# Designing a Nanobody Against a LysR-Family Regulator

The target was a bacterial transcriptional regulator of the LysR family, a large group of proteins that control genes by binding DNA. The chain studied may be only one domain of it. The binder was a nanobody, a single antibody domain that grips mainly through three loops, CDR1 to CDR3. Both chains are numbered sequentially from their first residue, not by an antibody scheme.

Target sequence: MWQIDQVTLRLFIAVCEEGTIARAAEREFIAPSAVSKRLADLEALVDVALLSRSQRGVRATAAGEALLRHARLIMRGHERMQAELSQYAAGARGTCACWRTYRRWSSFCPRPCPNS

Starting binder sequence: QVQLQQSGGGLVQAGGSLRLSCAASGRTDDIFVAGWFRQAPGKEREFVGGIDLESGSTTYADSVRGRFTISRDDAKATVYLQMNSLKPEDTAVYYCATSNSVFPSSSPRLYDIWGQGTQVTVSS

Predicted structure:
């Protein structure tokens, strides 16, 4: 079972969004040749073309579109995870809805939020 | 719609040279990369090298780097594999392949159109 690292997924997203290897490389602060190698290795790993070229630049294939959707969900999940864990690190878990869970999870329900 | 016609193979002594040709016919506007592969009897098809047909940038397998050169003639829609310093282990059927991929790839599955193959035999 193959695995795809997050740097490779991020570079794939960048290429799809920027439309060229050069602009994606600039955006991600990585040499264009390194972007190309990682993405060529990715296509070889999954054994399917993820990107195609036309006269207007680079775009995702059907398989690439599927990868792009999943890669974006993974990034969103990471962002949500960070946001939630940051709230625990700051000790701020207050919401106006916490009274409703008090009967079940009283140890988890903080006081209502006093401000923004 | 695109067909690839190969030529240029044959028998050569070790240390010799050969040039393989891969001529494309039909609708060639959608071809952006070409690759060369080879297959010896009883072995899997092996990547030899590839070329980005827009930039001319080439890449090669380590086993042939420095001995083989890929070039192109856009007016003839032809890609060449110049093979120098040939060794008996280079004996194989050589295939060219093309696609509209962004990268020349070492994976044969990423190529859509294949040439018919040409035998290269290097005697010791």
């Amino acid at each position: 079972m193959w695995q795809i690292d997050q740097v490779t997924l991020r570079l794939f997203i960048a290429v799809c969004e920027e439309g060229t290897i050069a602009r994606a490389a600039e955006r991600e602060f990585i040499a264009p040749s390194a972007v190309s190698k990682r993405l060529a290795d990715l296509e070889a790993l999954v054994d399917v073309a993820l990107l195609s070229r036309s006269q207007r630049g680079v775009r995702a294939t059907a398989a690439g579109e599927a990868l792009l959707r999943h890669a974006r969900l993974i990034m969103r999940g990471h962002e949500r995870m960070q946001a939630e864990l940051s709230q625990y690190a700051a000790g701020a878990r207050g919401t106006c809805a916490c009274w409703r869970t008090y009967r079940r999870w009283s140890s988890f329900c903080p006081r209502p939020c006093p401000n923004s | 719609q695109v067909q690839l016609q190969q030529s240029g193979g044959g028998l050569v002594q070790a240390g010799g040279s050969l040039r393989l040709s891969c001529a494309a016919s039909g609708r060639t506007d959608d071809i952006f990369v070409a690759g060369w592969f080879r297959q010896a009897p009883g072995k899997e098809r092996e990547f030899v090298g590839g070329i980005d047909l827009e930039s001319g940038s080439t890449t090669y397998a380590d086993s042939v780097r420095g001995r083989f050169t890929i070039s192109r003639d856009d007016a003839k829609a032809t890609v060449y594999l110049q093979m120098n310093s040939l060794k008996p282990e280079d004996t194989a059927v050589y295939y060219c392949a093309t696609s509209n991929s962004v990268f020349p790839s070492s994976s044969p599955r990423l190529y859509d159109i294949w040439g018919q193959g040409t035998q290269v035999t290097v005697s010791s």

The site on the target combined several surfaces. Helices supplied Ile21, Ser36, Lys37, Leu39, Ala40, Glu43 and Ala44. Strands supplied Leu51, Ser52, Arg53 and Val58, and loops supplied Asp47, Val48, Ala49, Ser54 and Gln55. It therefore offered a greasy patch, a positive charge at Arg53 and a negative one at Asp47.

In the starting binder, CDR3 did most of the work. Its Phe103 and Val102 covered the greasy patch, Leu110 lay near Val48, and Arg109 paired with the target's Asp47. Phe32 in CDR1 and Asp52 in CDR2 both met the target's Arg53. The structures and outcomes below were all computed, not measured, so experiments might show different binding effects.

## Design 1: Phe32 to Met, Asp52 to Gln, Phe103 to Leu, Ser107 to Ala

Four binder residues changed at once in the starting design, the first running best. Phe32 had rested on the target's Arg53 and Ser54, while Asp52 had formed a salt bridge with Arg53. Phe103 had filled a pocket of Ile21, Ser36, Leu39, Ala40 and Leu51. Ser107 had touched Ala44 and hydrogen-bonded to Asp47.

Under these four edits, predicted affinity for the target went down, and the running best was kept. The model placed none of the new side chains reliably. The set removed two aromatic rings and a negative charge, which may have weakened the interface, but the edits could not be judged separately.

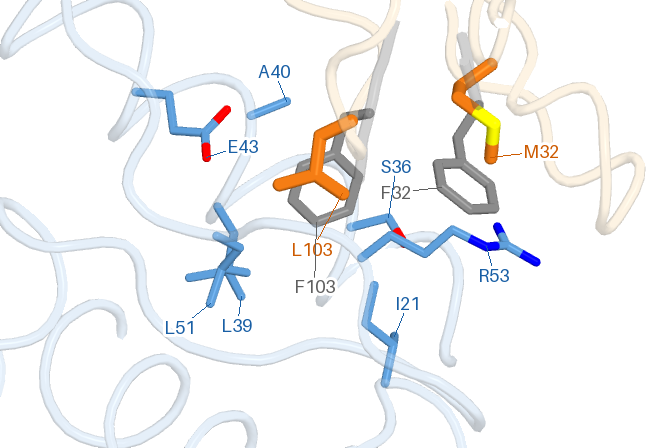
Phe32 to Met and Phe103 to Leu in the binder, with the old side chains in gray, the new ones in orange and target residues including Leu39, Leu51 and Arg53 in blue. Only one of the repeated predictions is pictured each time, with dashes for its possible hydrogen bonds; only those that persist from model to model count as bonds in the text.

## Design 2: Ser101 to Gly

This edit sat in CDR3 of the starting design. Binder Ser101 had made only slight contact with the target's Ala49, Leu51 and Arg53.

As a result of Ser101 to Gly, predicted affinity increased, and the edit was carried forward. Gly101 still touched the target only lightly, at Leu51, Ser52 and Arg53, while binder Glu54 now rested against Arg53. Glycine, having no side chain, may have let the loop settle more easily.

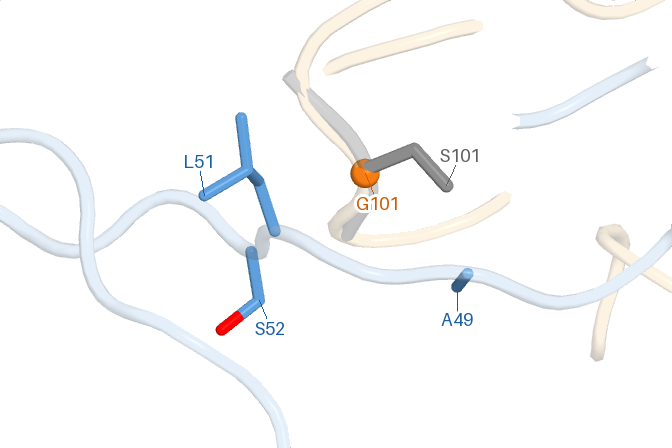
Ser101 to Gly in the binder, near the target's Ala49, Leu51 and Ser52.

## Design 3: Ser107 to Met

With Gly101 in place, the next edit fell further along CDR3. Binder Ser107 had hydrogen-bonded to the target's Asp47.

Ser107 to Met in the binder likely made a poorer binder than the running best, so Ser107 stayed. The model gave no dependable position for Met107. Methionine's side chain is nonpolar and could not readily replace a hydrogen bond to a charged aspartate, which may account for the drop in this setting.

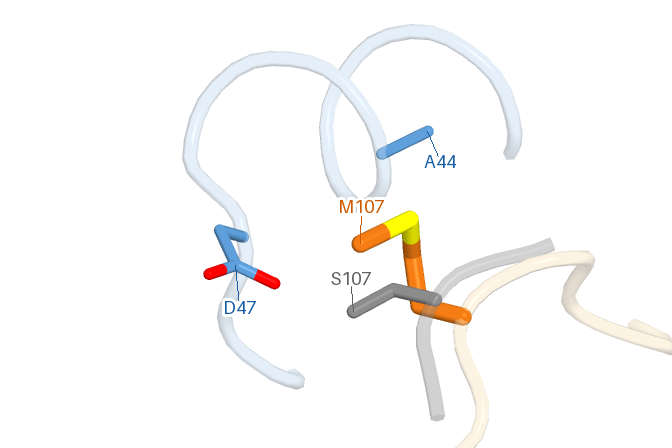
Ser107 to Met in the binder, near the target's Ala44 and Asp47.

## Design 4: Asn100 to Met

Binder Asn100, early in CDR3, had met the target's Arg53 through a hydrogen bond between the two backbones. Its side chain was not part of that contact.

Model output for Asn100 to Met predicted essentially unaltered binding to the target, and the running best was kept. Met100 held no lasting contact. Gly101 gained a backbone hydrogen bond to Arg53 and Ser107 touched Ala44, while Glu54 lost its contact with Arg53 and Leu110 drew away from Asp47 and Ala49. These gains and losses may roughly have cancelled.

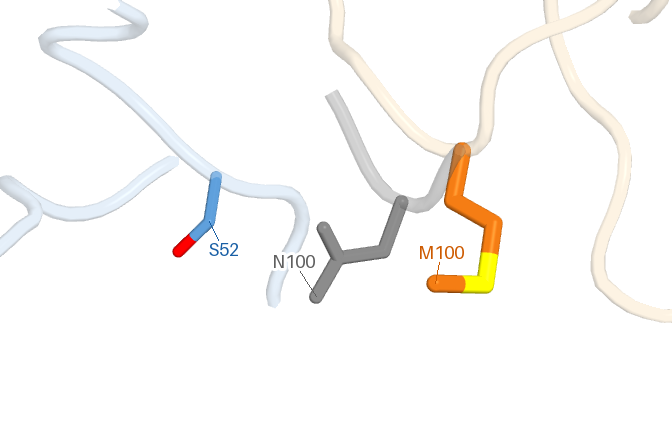
Asn100 to Met in the binder, near the target's Ser52.

## Design 5: Phe103 to Ile, Leu110 to Asn

Two greasy CDR3 residues changed together. Binder Phe103 had filled the pocket of Ile21, Ser36, Leu39, Ala40 and Leu51. Leu110 had lain against the target's Glu43, Asp47, Val48 and Ala49.

Under Phe103 to Ile and Leu110 to Asn, predicted affinity for the target went down sharply, and neither edit was kept. Neither new side chain was placed with confidence. The pair swapped a ring for a smaller group and a greasy side chain for a polar one, probably costing nonpolar contact, though the share of each is unknown.

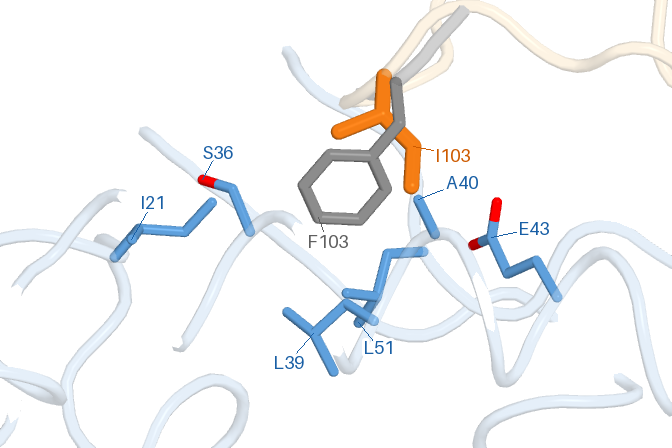
Phe103 to Ile in the binder, near the target's Ile21, Leu39, Ala40 and Leu51.

## Design 6: Asn100 to Asp, Gly101 to Trp, Val102 to Asn, Arg109 to Trp

Four CDR3 residues changed together. Binder Asn100 had its backbone link to the target's Arg53, and Gly101 touched the strand only lightly. Val102 had rested on Leu51, Ser52, Arg53 and Val58, with a backbone hydrogen bond to Arg53. Arg109 had formed a salt bridge with Asp47.

As a result of these four edits, predicted affinity decreased greatly, and the running best stood. No new side chain had a reliable position. Among other changes, the set lost the positive charge facing Asp47, a plausible but unisolated cause.

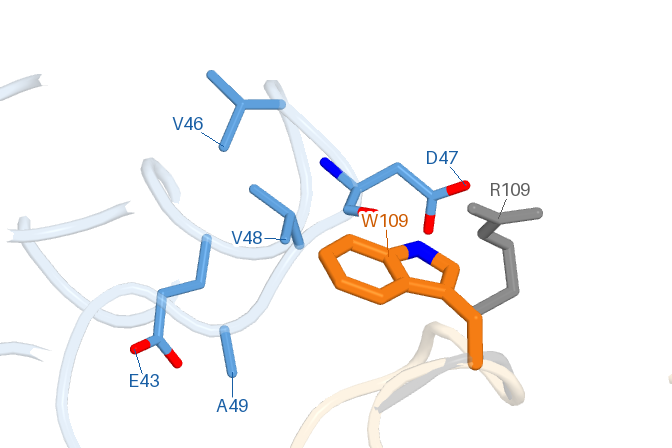
Arg109 to Trp in the binder, laid onto the earlier design's pose, near the target's Glu43, Asp47 and Val48.

## Design 7: Phe103 to Tyr

This edit revisited the pocket residue alone. Binder Phe103 had still been packed among the target's Ile21, Ser36, Leu39, Ala40 and Leu51.

Phe103 to Tyr in the binder likely made a better binder than the running best, and Tyr103 was carried forward. The new ring lay against Ser36, Lys37 and Ala40. Phe32 and Gly101 each gained a backbone hydrogen bond to Arg53, while Glu54 lost its contact there and Val102 lost those with Ser52 and Arg53. Tyrosine keeps the aromatic ring and adds a polar group, which may have suited the more polar side of the pocket.

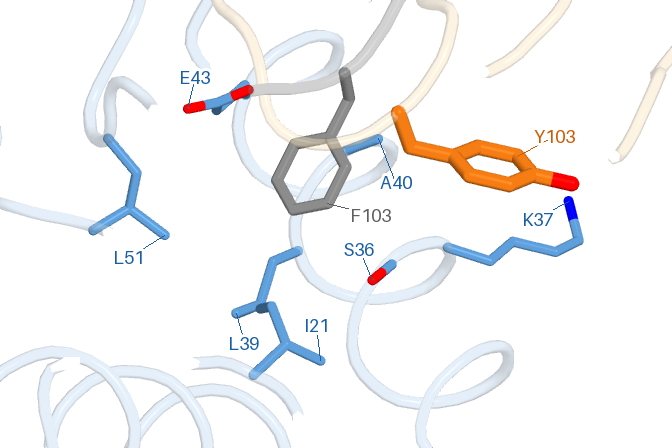
Phe103 to Tyr in the binder, near the target's Ser36, Lys37 and Ala40.

## Design 8: Val102 to Ile, Ser105 to Asn

Two CDR3 residues flanking the new Tyr103 region changed together. Binder Val102 now touched the target's Leu51 and Val58, and Ser105 had only brushed Ala40 and Ala44.

Model output for Val102 to Ile and Ser105 to Asn predicted improved binding to the target, and both were carried forward. Ile102 reached Ile21, Leu39 and Leu51, and the Asn105 side chain hydrogen-bonded to the backbone of Ala40. A slightly larger greasy group and a new polar contact may both have helped, but they were not tested apart.

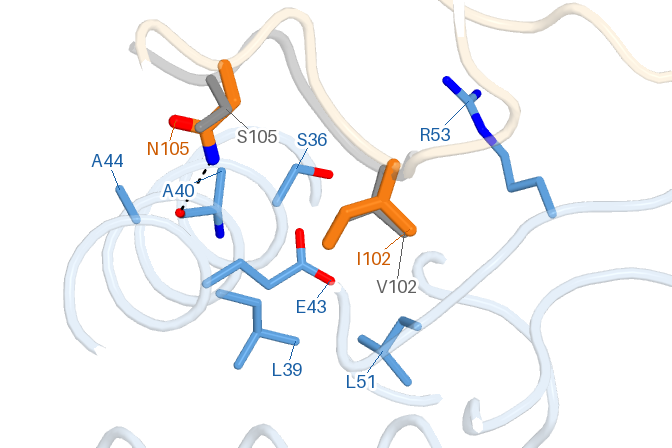
Val102 to Ile and Ser105 to Asn in the binder, near the target's Leu39, Ala40 and Leu51.

## Design 9: Phe32 to Leu

Attention returned to CDR1. Binder Phe32 had rested on the target's Arg53 and Ser54, and its backbone had hydrogen-bonded to Arg53.

Under Phe32 to Leu, predicted affinity for the target went down sharply, and Phe32 stayed. The model could not place Leu32 with confidence. Leucine is greasy but lacks the flat ring that can lie against an arginine, a likely reason for the loss.

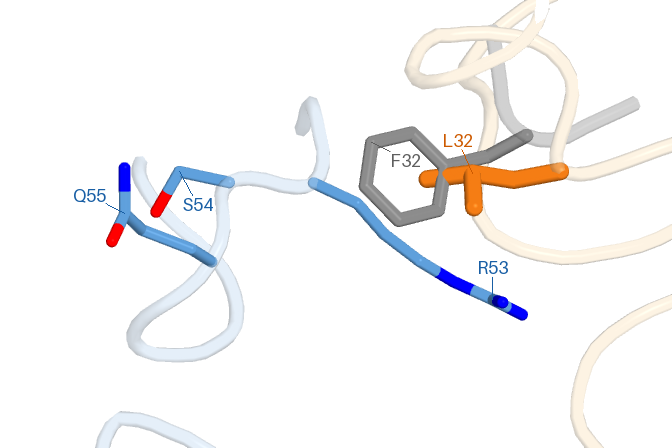
Phe32 to Leu in the binder, near the target's Arg53, Ser54 and Gln55.

## Design 10: Ile102 to Trp

Binder Ile102, carried forward two designs earlier, had touched the target's Ile21, Leu39 and Leu51. Here it became the largest natural side chain.

As a result of Ile102 to Trp, predicted affinity decreased, and Ile102 was kept. Yet Trp102 touched more of the target, adding Ser36, Ala40, Glu43 and Val58, along with hydrogen bonds to Glu43 and, through its backbone, to Arg53. Meanwhile Phe32 and Gly101 lost their backbone hydrogen bonds to Arg53, and Phe32 left Ser54. The bulk of tryptophan may have disturbed its neighbors.

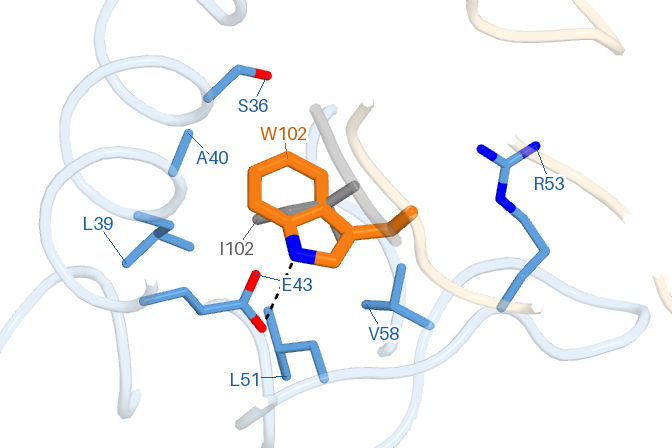
Ile102 to Trp in the binder, near the target's Leu39, Glu43, Leu51 and Val58.

## Design 11: Phe32 to Met

Binder Phe32 was edited alone again, this time to a long, flexible side chain. It still rested on the target's Arg53 and Ser54 and kept its backbone hydrogen bond to Arg53.

Phe32 to Met in the binder was likely a much poorer binder than the running best, and Phe32 stayed. Met32 had no dependable position. As with leucine, the missing aromatic ring is the likely reason.

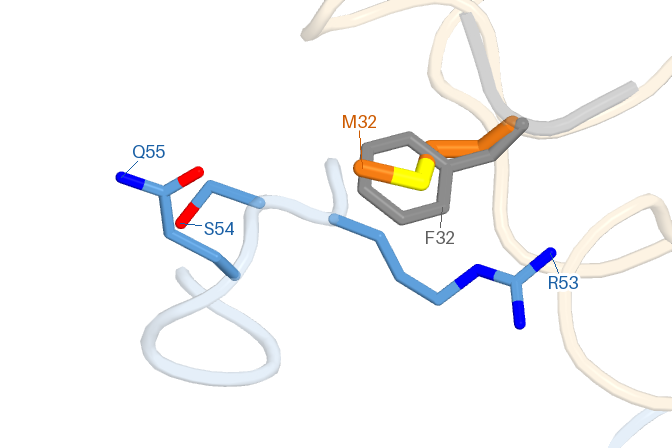
Phe32 to Met in the binder, near the target's Arg53, Ser54 and Gln55.

## Design 12: Tyr103 to Arg

Binder Tyr103, in the middle of CDR3, now lay mainly against the target's Ala40. The edit replaced its ring with a long, positively charged chain.

Model output for Tyr103 to Arg predicted strongly impaired binding to the target, and Tyr103 was retained. Arg103 actually gained contacts, with a hydrogen bond to Ser36 and packing against Ser36, Lys37 and Ala40. One likely problem was charge, since arginine and the target's Lys37 are both positive.

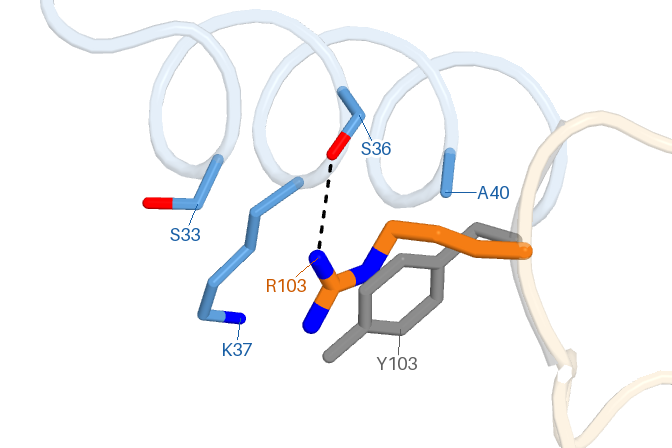
Tyr103 to Arg in the binder, near the target's Ser36, Lys37 and Ala40.

## Design 13: Phe32 to Glu, Gly101 to Tyr, Ile102 to Arg, Asn105 to Thr

Four binder residues changed together. Phe32 had covered the target's Arg53 and Ser54, and both it and Gly101 had backbone hydrogen bonds to Arg53. Ile102 had rested on Ile21, Leu39 and Leu51, and the Asn105 side chain had bonded to the backbone of Ala40.

Under these four edits, predicted affinity for the target went down sharply, and none was kept. No new side chain was placed reliably. Arginine at 102 would put a charge against a greasy patch, a plausible contributor that this combination could not isolate.

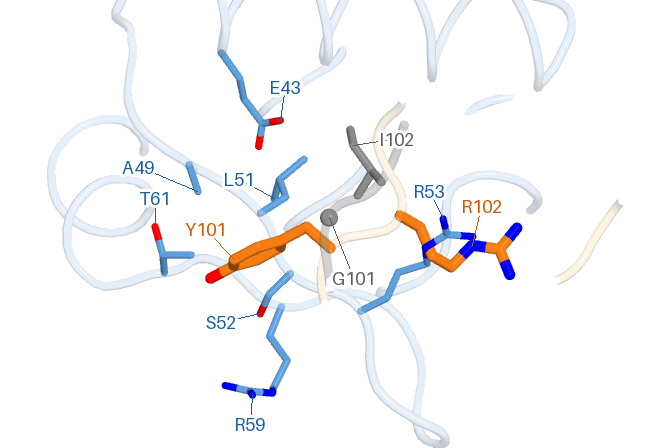
Gly101 to Tyr and Ile102 to Arg in the binder, laid onto the earlier design's pose, near the target's Leu51, Ser52 and Arg53.

## Design 14: Phe32 to Tyr, Asn105 to Phe, Ser107 to Gln, Leu110 to His

Again four binder residues changed. Phe32 and Asn105 had the contacts just described, Ser107 hydrogen-bonded to the target's Asp47, and Leu110 lay on Glu43, Val48 and Ala49.

As a result of these edits, predicted affinity decreased greatly, and the running best remained. Tyr32 kept the old contacts, and its side chain added hydrogen bonds to the backbones of Ser54 and Gln55. Asp29 also bonded to Gln55. Phe105 lay on Ala40, Glu43 and Ala44, but Gln107 held nothing steadily and His110 kept only Val48. The losses at 107 and 110 may have outweighed the gains, though no single edit can be blamed.

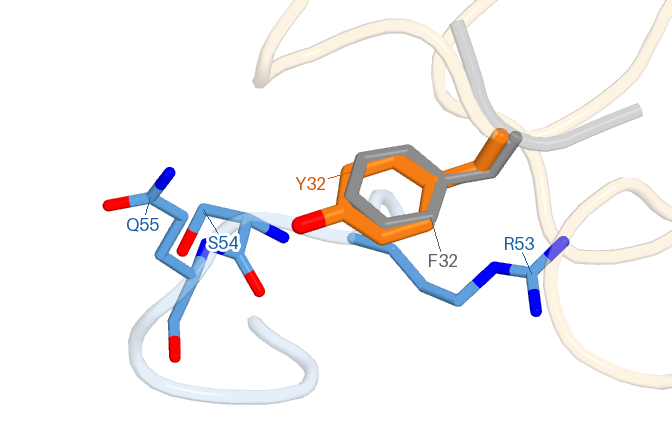
Phe32 to Tyr in the binder, near the target's Arg53, Ser54 and Gln55.

## Design 15: Asp30 to Glu

This edit lengthened an acidic side chain in CDR1. Binder Asp30 had made only marginal contact with the target's Ser54.

Asp30 to Glu in the binder was likely on par with the running best, which was left unchanged. Glu30 made no lasting contact. The charge was the same and there was little contact to lose, which probably explains the small effect.

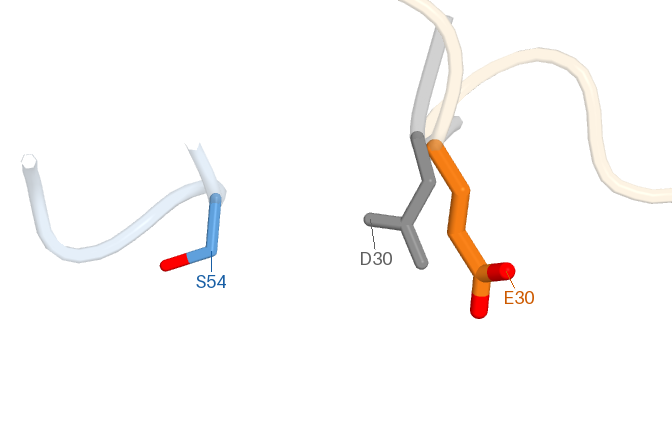
Asp30 to Glu in the binder, near the target's Ser54.

## Design 16: Glu54 to Ser, Ser55 to Asp, Ser107 to Met, Arg109 to Asn

Two CDR2 and two CDR3 residues changed together. Binder Glu54 had formed a salt bridge with the target's Arg53, while Ser55 had touched nothing steadily. Ser107 had hydrogen-bonded to Asp47, and Arg109 had both packed against Asp47 and formed a salt bridge with it.

Model output for these four edits predicted improved binding to the target, and all were carried forward. Ser54 hydrogen-bonded to Arg53, Asp55 made no steady contact, Met107 rested on Ala44, and Asn109 kept Asp47 through packing and a hydrogen bond. The contacts do not clearly explain the gain, since two salt bridges gave way to hydrogen bonds. Met107 had fared worse alone in an earlier background, so its effect may depend on its neighbors.

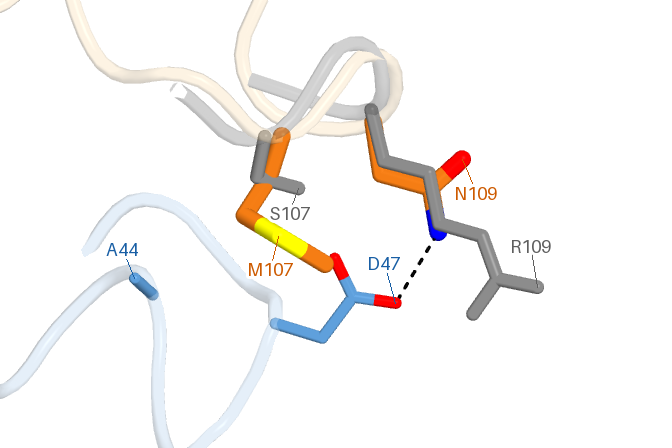
Ser107 to Met and Arg109 to Asn in the binder, near the target's Ala44 and Asp47.

## The best design

Design 16 was the overall best, predicted to bind far better than the starting design, with moderate confidence in its interface. It combined Ser54, Asp55, Gly101, Ile102, Tyr103, Asn105, Met107 and Asn109 with the unchanged remainder of the binder.

Final binder sequence: QVQLQQSGGGLVQAGGSLRLSCAASGRTDDIFVAGWFRQAPGKEREFVGGIDLSDGSTTYADSVRGRFTISRDDAKATVYLQMNSLKPEDTAVYYCATSNGIYPNSMPNLYDIWGQGTQVTVSS

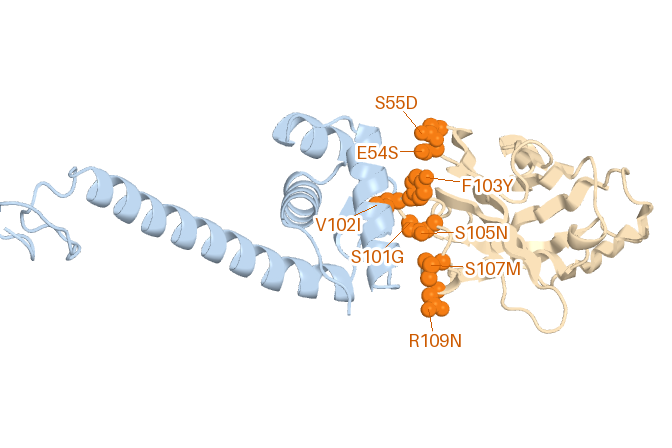
The whole final complex, with the target in pale blue, the binder in pale orange and the side chains that differ from the start as orange spheres.

## What this target wants from a binder

The predictions favor an aromatic side chain at binder position 32, against the target's Arg53 and Ser54. Leucine and methionine each did badly there alone. Tyrosine kept the contacts but was tried only in a losing combination, so it remains open.

At 103, they favor tyrosine over phenylalanine and speak strongly against arginine, close to the target's Lys37. At 102, they favor a mid-sized greasy residue facing Ile21, Leu39 and Leu51. Tryptophan was worse despite touching more, a reminder that more contacts need not mean better predicted binding.

Glycine is favored at 101, where the backbone serves Arg53; larger residues there failed only in combinations. Position 100 also works through its backbone and tolerated methionine, and position 30 tolerated glutamate.

Other lessons are less certain. Asn105, bonded to the backbone of Ala40, arrived together with Ile102. Leu110 stayed throughout, and its polar replacements appeared only in losing sets. Asp52 kept its salt bridge with Arg53, and its loss was never tested alone. Facing Asp47, both arginine and asparagine served at 109, while tryptophan appeared only in a losing set. Methionine at 107 seems to depend on its surroundings.

Overall, the predictions favor a ring and polar or acidic groups around Arg53, a snug greasy center, and a polar partner for Asp47. They advise against placing positive charge near Lys37 or excess bulk in the central patch.